# Reading a nanobody interface, one step at a time

The surface this nanobody covers is a patch of beta strands and neighbouring loops on the molybdopterin synthase sulfur carrier subunit of an unclassified Euryarchaeota organism. Every structure and binding outcome here is a computed prediction, with no measured affinity behind it.

Target sequence: MRVTVRLMGPYKRAAGIDGDVALDVREPTLGGVLEALAERFPEAGRKLRRSRGKIDPAVWVVLNDAVLRGATPAHAVKDGDRIAFVPIVGGGLR

Starting nanobody: QVQLVETGGGLVQPGGSLRLSCTASGFTFSTSLMTWYRQAPGKQRELVAVITPGGDITNYTDSVRGRFTISRDNTKNMVYLQMNSLKPEDTAVYYCNVLWSNSWGQGTQVTVSS

The predicted pose of the binder on its target:
């Protein structure tokens, strides 16, 4: 399945990109999105995750137009979804 | 249809203050992450500030941290940007938006000049 991802701040800089990226995702979950990000952008993927593949608590997951409070790797994602990773505290938004 | 109306821009001297306002409609405002962007002449539009739906958490680009404050009023579907200690480098058209919208308002011009 295919999703669009927006990286912000330190994650955007780590990926070296200037816009949104389209990803082909094998598992239809946030965990699958993070795996696809890490395959294409290893440094950004490392910064977004903590031990055991859990999402960094210093980042919000915005799914389409909604902030997901308490998002886990098991959270469902569907074809055409748009996911943004927004730093909550610290770091620039450049 | 997302609609955004920015107001409050103007001409100020360095060190001055302005308060920008944004009226938003066409989406569920109370559950949306709201943002301010700016675009200086010849530059790409850049994200300046972001605020959570509850208004409890904010973040800023480094160049404005400590000088700008984003806030919101969910009862009025409004978002604000208080800009203090303005510098010439803050000169830009300022836009508000929700994260994924491709609809932009006209923006409001902020000019900081002696």
């Amino acid at each position: 399945m295919r999703v669009t991802v927006r990286l912000m701040g330190p994650y955007k800089r780590a990926a070296g990109i200037d816009g949104d990226v389209a990803l082909d995702v094998r598992e239809p979950t946030l965990g699958g999105v993070l795996e696809a990000l890490a395959e294409r952008f290893p440094e950004a993927g490392r910064k977004l995750r903590r031990s055991r593949g859990k999402i960094d608590p210093a980042v919000w997951v915005v799914l389409n137009d909604a902030v997901l409070r308490g998002a886990t790797p098991a959270h469902a994602v569907k074809d055409g979804d748009r996911i943004a990773f927004v730093p909550i505290v610290g770091g620039g938004l450049r | 249809q997302v609609q955004l109306v920015e107001t409050g821009g103007g001409l100020v001297q360095p060190g001055g203050s302005l308060r920008l306002s944004c009226t938003a409609s066409g989406f569920t405002f109370s559950t949306s992450l709201m943002t301010w962007y700016r675009q200086a002449p010849g530059k790409q539009r850049e994200l300046v500030a972001v605020i959570t739906p509850g208004g409890d958490i904010t973040n800023y680009t480094d160049s404005v941290r400590g000088r700008f404050t984003i806030s919101r009023d969910n009862t009025k579907n409004m978002v604000y940007l208080q800009m203090n200690s303005l510098k010439p480098e803050d000169t830009a058209v300022y836009y508000c938006n929700v994260l994924w919208s491709n609809s932009w308002g006209q923006g409001t011009q902020v000019t900081v000049s002696s």

Numbering runs sequentially along each chain, not by an antibody scheme. Target residues are marked as such, and all others are the binder's.

At the start, CDR1's L33 and CDR2's T52 and I57 gather around target W60, while CDR3's L99 and W100 lie on the strands near target R6 and A84. Each step alters the working design, meaning the best so far, and is judged against it.

## Step 1

T52 rests against target W60, while S32 and N102 have no steady partner. What happens to binding with S32T, T52N and N102R?

Binding probably improves, and all three replacements enter the working design. T32 meets target D65, N52 stays on target W60, and R102 remains unengaged. V98 and the L33 backbone also engage target D65, and N59 reaches target L93, although W100 loses a hydrogen bond. A closer fit around target D65 may explain the shared gain.

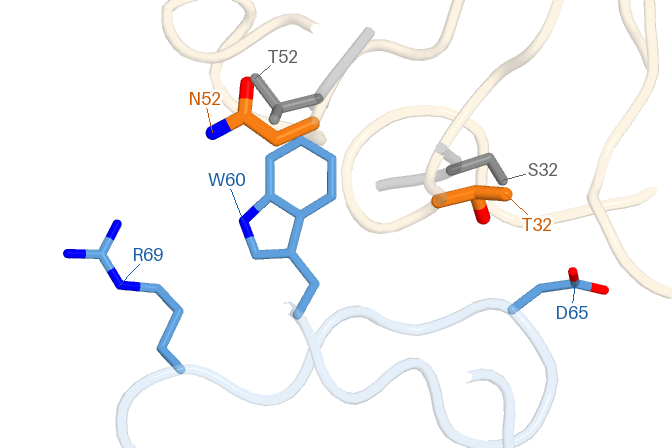
T52N and S32T near target W60, D65 and R69, with old side chains gray, new ones orange and target residues blue. The close-ups each come from a single predicted structure, whose polar contacts are dashed; the text counts only contacts that most of the models share.

## Step 2

G54 has no lasting contact, and I57 leans on target W60. Would G54R with I57L make a stronger or weaker binder?

Weaker, by prediction. L57 keeps the contact, but R54 sits near target R69, and L99 loses target M8. Repulsion between the arginines is a plausible cause, though the leucine may contribute.

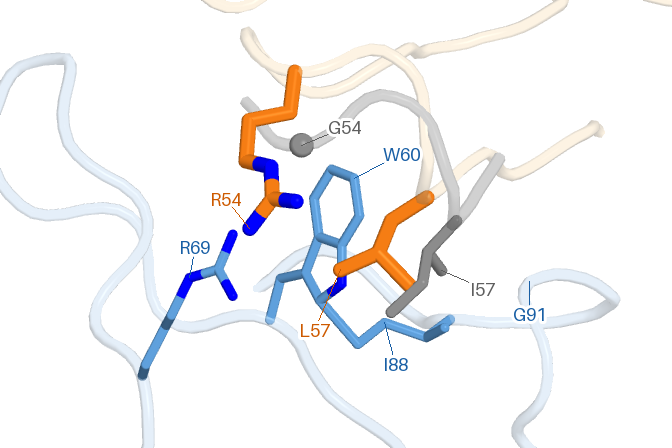
I57L and G54R beside target W60, R69 and I88.

## Step 3

Neither G54 nor G55 touches the target steadily. After G54F and G55D, does the binder attach better?

Yes, it is predicted to attach better, and both replacements stay. F54 lies against target V67 and R69, while D55 finds no steady partner. T31 gains a backbone hydrogen bond to target V67 and L33 reaches target V62, though L47 leaves target M8. An aromatic ring can cover a valine and lie along an arginine, which likely helps, but the pair is tested together.

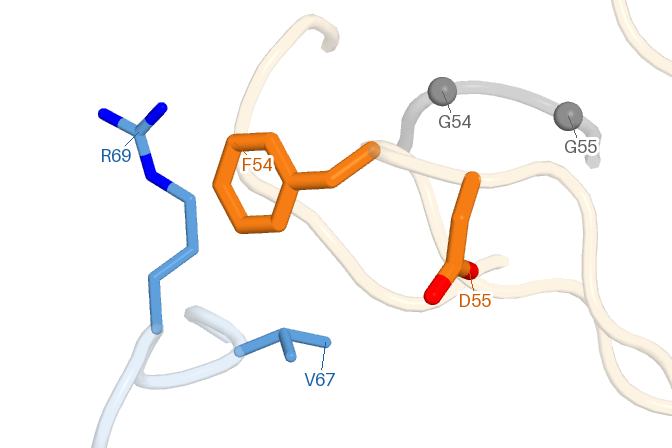
G54F and G55D with target V67 and R69.

## Step 4

I57 sits against target W60. Does the I57V variant hold on as well as before?

Yes, about as well in the model, so the working design keeps I57. Valine still reaches the tryptophan, suggesting that isoleucine's extra carbon adds little.

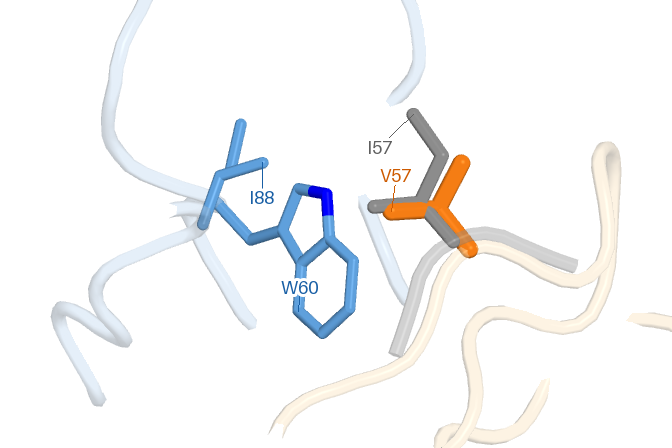
I57V next to target W60 and I88.

## Step 5

T32 touches target D65. L99 touches target V62 and makes backbone hydrogen bonds to target R6 and D65. How does binding respond to T32N and L99Y?

It probably deteriorates sharply. N32 keeps its contact. Y99 spreads over target R6, M8, A84 and V86, but the leucine's hydrogen bonds vanish, and both it and L33 lose target V62. The ring may be too bulky to seat properly, although T32N could share the blame.

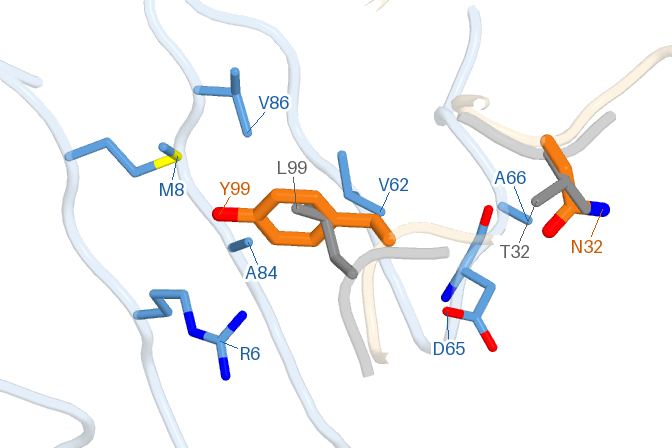
L99Y and T32N among target R6, M8, V62, D65, A84 and V86.

## Step 6

T58 only grazes target W60 and I88. With T58A, would you call the binder stronger or weaker?

Stronger, as computed, and A58 joins the working design. Alanine grazes the same residues, so the contacts do not explain the gain.

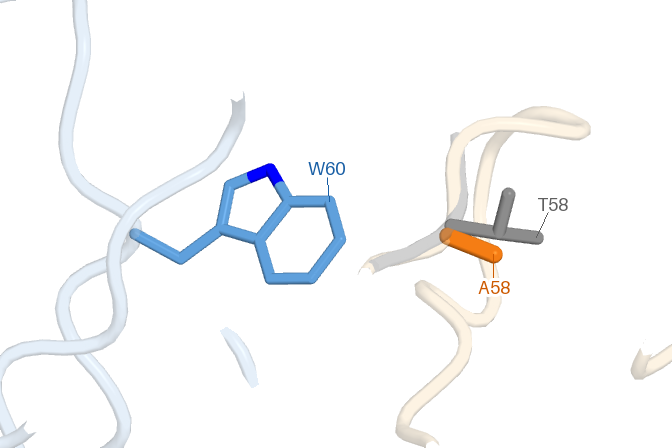
T58A near target W60.

## Step 7

T32 contacts target D65, while N52 and I57 contact target W60. Do T32S, N52T and I57L help the binder attach?

No, it is expected to attach less well. T52 and L57 still meet target W60, but S32 merely brushes target D65 and V67. The loosened CDR1 contact may matter, despite a new salt bridge from E46 to target R94 and a contact between N59 and target I88.

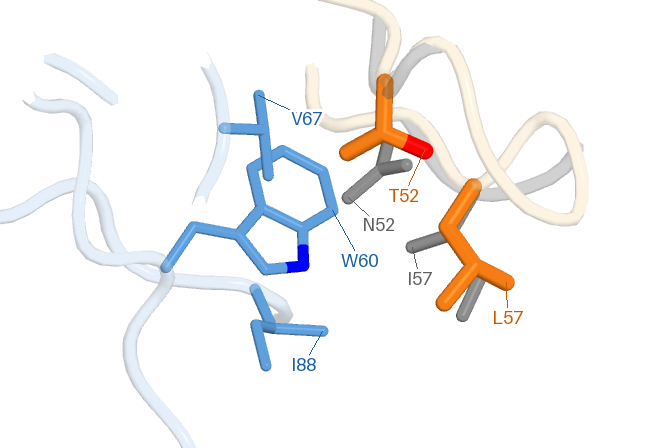
I57L and N52T around target W60, V67 and I88.

## Step 8

L33 nestles among target W60, V62 and V67, its backbone hydrogen-bonded to that of target D65. Does the L33F variant keep as good a hold?

No, its predicted hold is far poorer. F33 retains all these contacts and adds target V86, while W100 gains a backbone hydrogen bond to target R82. The contacts show no loss, but a rigid ring may crowd a hollow that leucine fits.

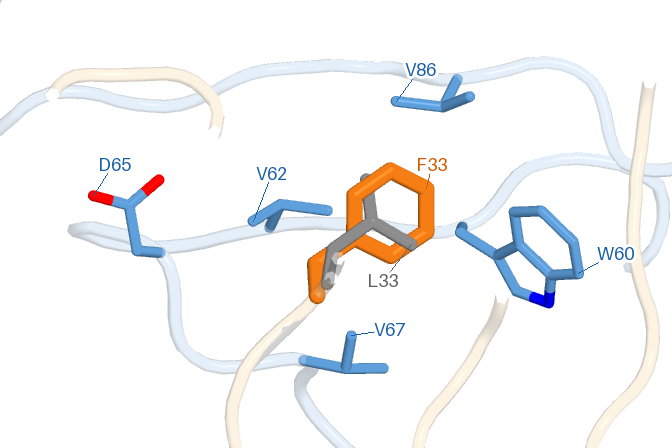
L33F among target W60, V62, D65, V67 and V86.

## Step 9

F54 covers target V67 and R69. What does F54I do to binding?

Binding probably declines. I54 touches the same pair, N52 picks up target V67, and W100 hydrogen-bonds to target R82. Greasiness alone seems insufficient: a flat ring may suit the arginine better, perhaps through a cation–π interaction.

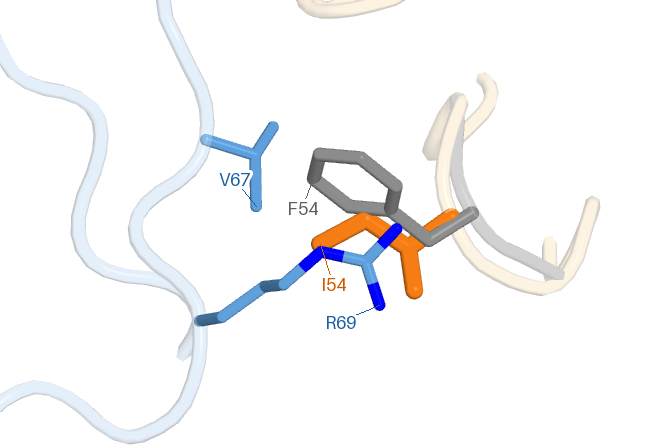
F54I against target V67 and R69.

## Step 10

T31 shares a backbone hydrogen bond with target V67. L99 contacts target V62 and hydrogen-bonds to target R6 and D65. Is the binder stronger or weaker with T31L and L99W?

Much weaker, the model says. The backbone bonds survive, W100 gains a bond to target N64, and W99 adds side-chain contacts with target R6, M8, A84 and V86. Yet L33 loses target V62, as it does alongside Y99. A large ring at 99 may wedge the surfaces apart, though T31L is not tested separately.

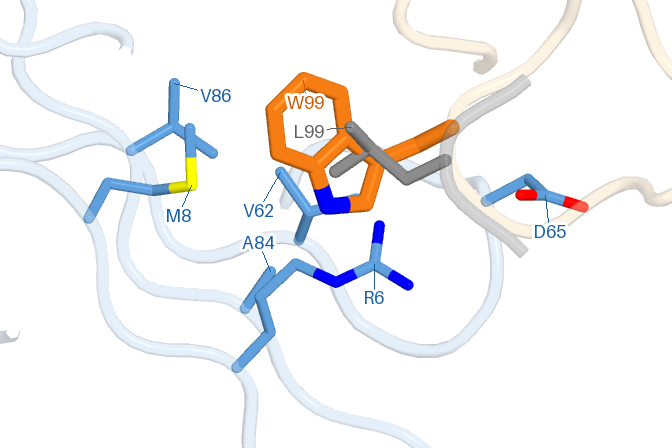
L99W amid target R6, M8, V62, D65, A84 and V86.

## Step 11

N52 touches target W60, P53 touches target V67, and L99 engages target R6, V62 and D65. Does attachment improve after N52L, P53I and L99W?

No, it is predicted to be far worse. The binder cannot be placed reliably, so there are no new contacts to read. Losing proline's rigidity in CDR2 while enlarging residue 99 could disturb two parts of the interface at once.

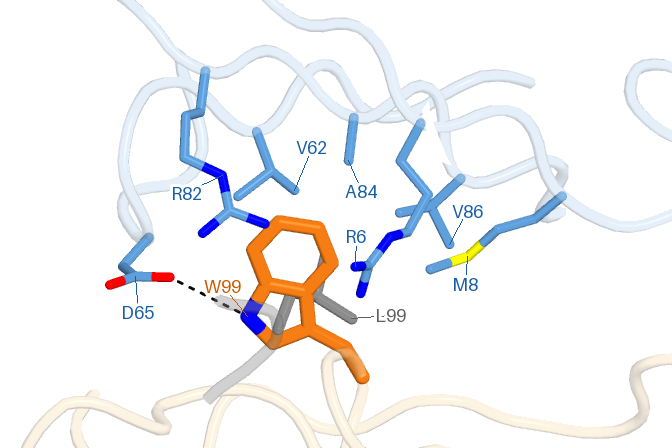
L99W with target R6, M8, V62, D65 and A84.

## Step 12

T32 meets target D65, F54 meets target V67 and R69, and A58 skims target W60 and I88. Does a variant with T32S, F54R and A58T hold on as well?

No, the computed hold is much weaker. S32 hydrogen-bonds to the backbone of target D65, T58 has no steady contact, and L33 loses target V62. R54 gives up target V67 and brings positive charge against target R69. Repulsion probably compounds the loss of the ring and the reversal of step 6.

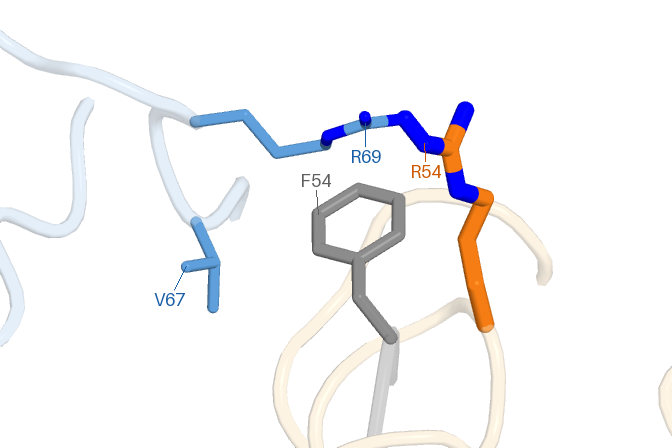
F54R beside target V67 and R69.

## Step 13

F54 lies on target V67 and R69. N59 touches target L93 and hydrogen-bonds to the backbone of target P87. Where do F54L and N59F take binding?

It probably falls steeply. L54 keeps both partners, and N52 and W100 gain the same contacts as in step 9. F59 touches target P87 and V89, but leaves target L93 and cannot supply asparagine's hydrogen bond. That loss and the missing ring at 54 may both count.

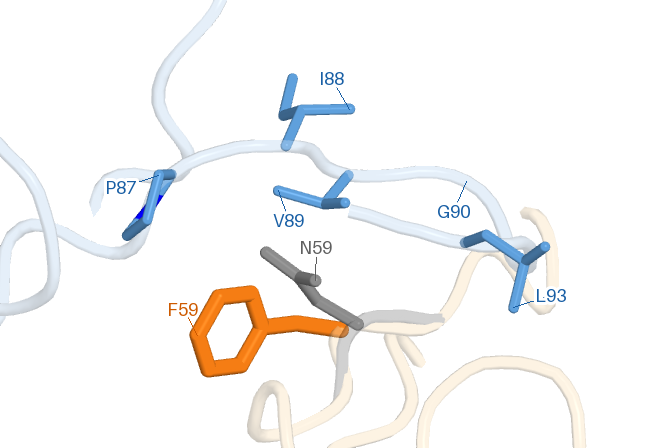
N59F by target P87, I88, V89 and L93.

## Step 14

N52 rests on target W60. Would N52R strengthen or weaken the binder?

It is predicted to weaken it. R52 reaches both target W60 and V67, and W100 hydrogen-bonds to target R82. No contact is lost, but a long, charged side chain may sit poorly on this nonpolar patch.

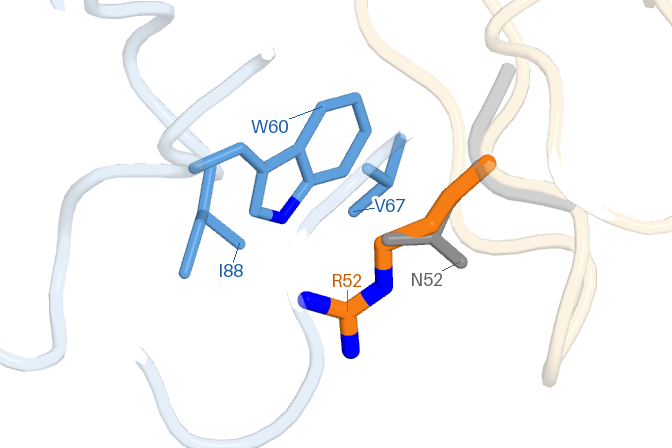
N52R near target W60, V67 and I88.

## Step 15

V50 contacts target L93, and P53 contacts target V67. With V50P and P53R, does the binder attach better?

No, much less well in the prediction. P50 still meets target L93, but R53 has no steady partner, F54 loses target V67, and I57 loses target W60. Proline restricts the backbone, so adding one and removing another may reshape CDR2.

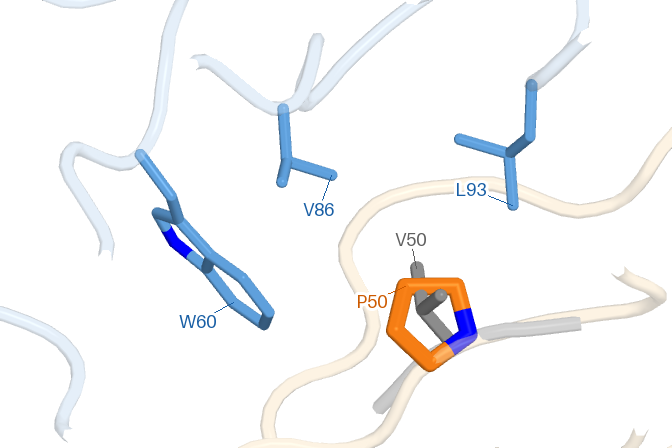
V50P with target W60, V86 and L93.

## Step 16

T32 touches target D65, N52 touches target W60, and F54 touches target V67 and R69. Is the hold maintained with T32S, N52T and F54G?

No, it is expected to be far weaker. T52 keeps its partner, S32 makes only faint contact, and G54 has none that lasts. D55 now forms a salt bridge with target R69, apparently too little to compensate. The larger drop than in step 7, which shares two replacements, suggests the ring matters.

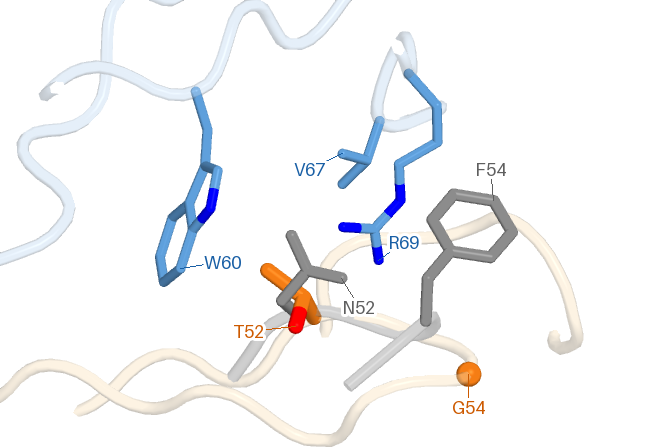
N52T and F54G near target W60, V67 and R69.

## Step 17

L33 sits among target W60, V62 and V67, and both its backbone and V98 engage target D65. What becomes of binding with L33I and V98S?

It probably deteriorates. I33 keeps the leucine's partners and S98 hydrogen-bonds to target D65, but T32 loses that aspartate. New links from E46 to target R94 and W100 to target R82 do not rescue the variant. Altered branching at 33 or a smaller residue at 98 may loosen the fit.

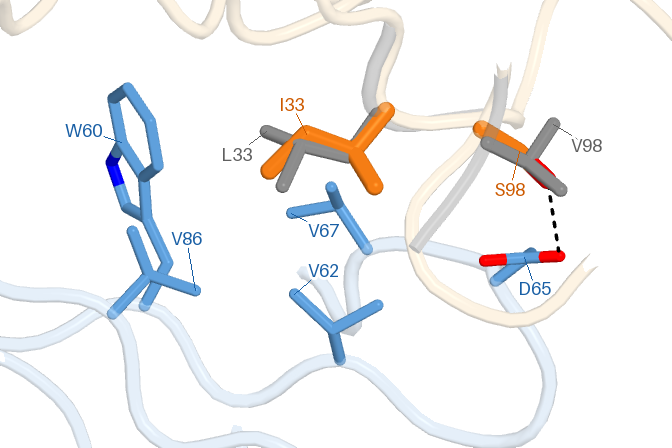
L33I and V98S around target W60, V62, D65 and V67.

## Step 18

N52 and I57 flank target W60, and L99 engages target R6, V62 and D65. Would N52K, I57L and L99D give a stronger or weaker binder?

A far weaker one, by prediction. No dependable arrangement of the complex emerges. Placing charges against target W60 and V62 could be costly, but the individual effects cannot be separated.

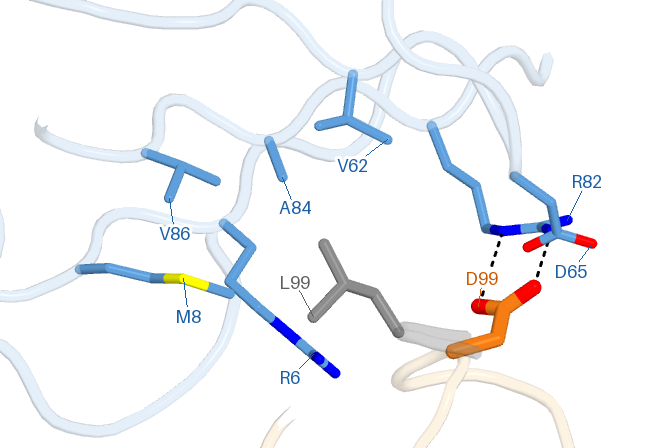
L99D among target R6, M8, V62, D65 and A84.

## What this target wants

The best design is the working design from step 6, carrying S32T, T52N, G54F, G55D, T58A and N102R. It is predicted to bind far better than the start, with a confidently modelled interface.

Final nanobody: QVQLVETGGGLVQPGGSLRLSCTASGFTFSTTLMTWYRQAPGKQRELVAVINPFDDIANYTDSVRGRFTISRDNTKNMVYLQMNSLKPEDTAVYYCNVLWSRSWGQGTQVTVSS

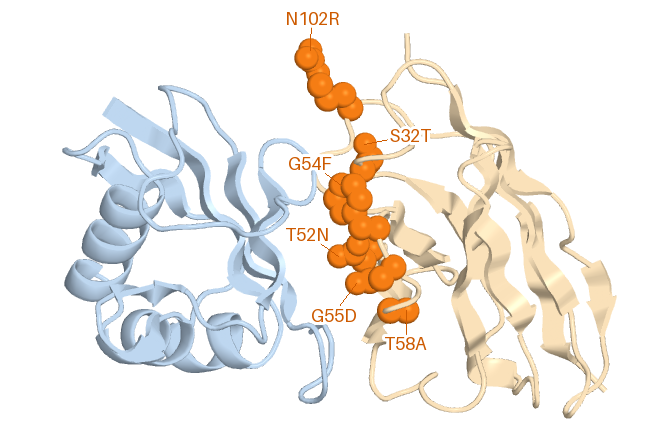
The final complex, with the target pale blue, the binder pale orange and side chains that differ from the start as orange spheres.

The predictions favor leucine at 33, among target W60, V62 and V67, and an aromatic ring at 54, over target V67 and R69. Around target W60, they favor a compact, neutral residue at 52 and isoleucine or valine at 57. Alanine is preferred to threonine at 58, for unclear reasons.

Backbone hydrogen bonds from T31, L33, L99 and W100 tie the binder to target V67, D65 and R6. W100, never replaced, also covers target R82 and I83. Evidence from combined replacements supports keeping leucine at 99, T32 and V98 beside target D65, proline at 53, and N59 for its bond to target P87.

The predictions argue against rings at 33 or 99, positive charge at 52 or 54, and rearranging CDR2's prolines. Extra contacts repeatedly accompany poorer predicted binding, so on this surface a side chain's fit appears to matter more than its reach.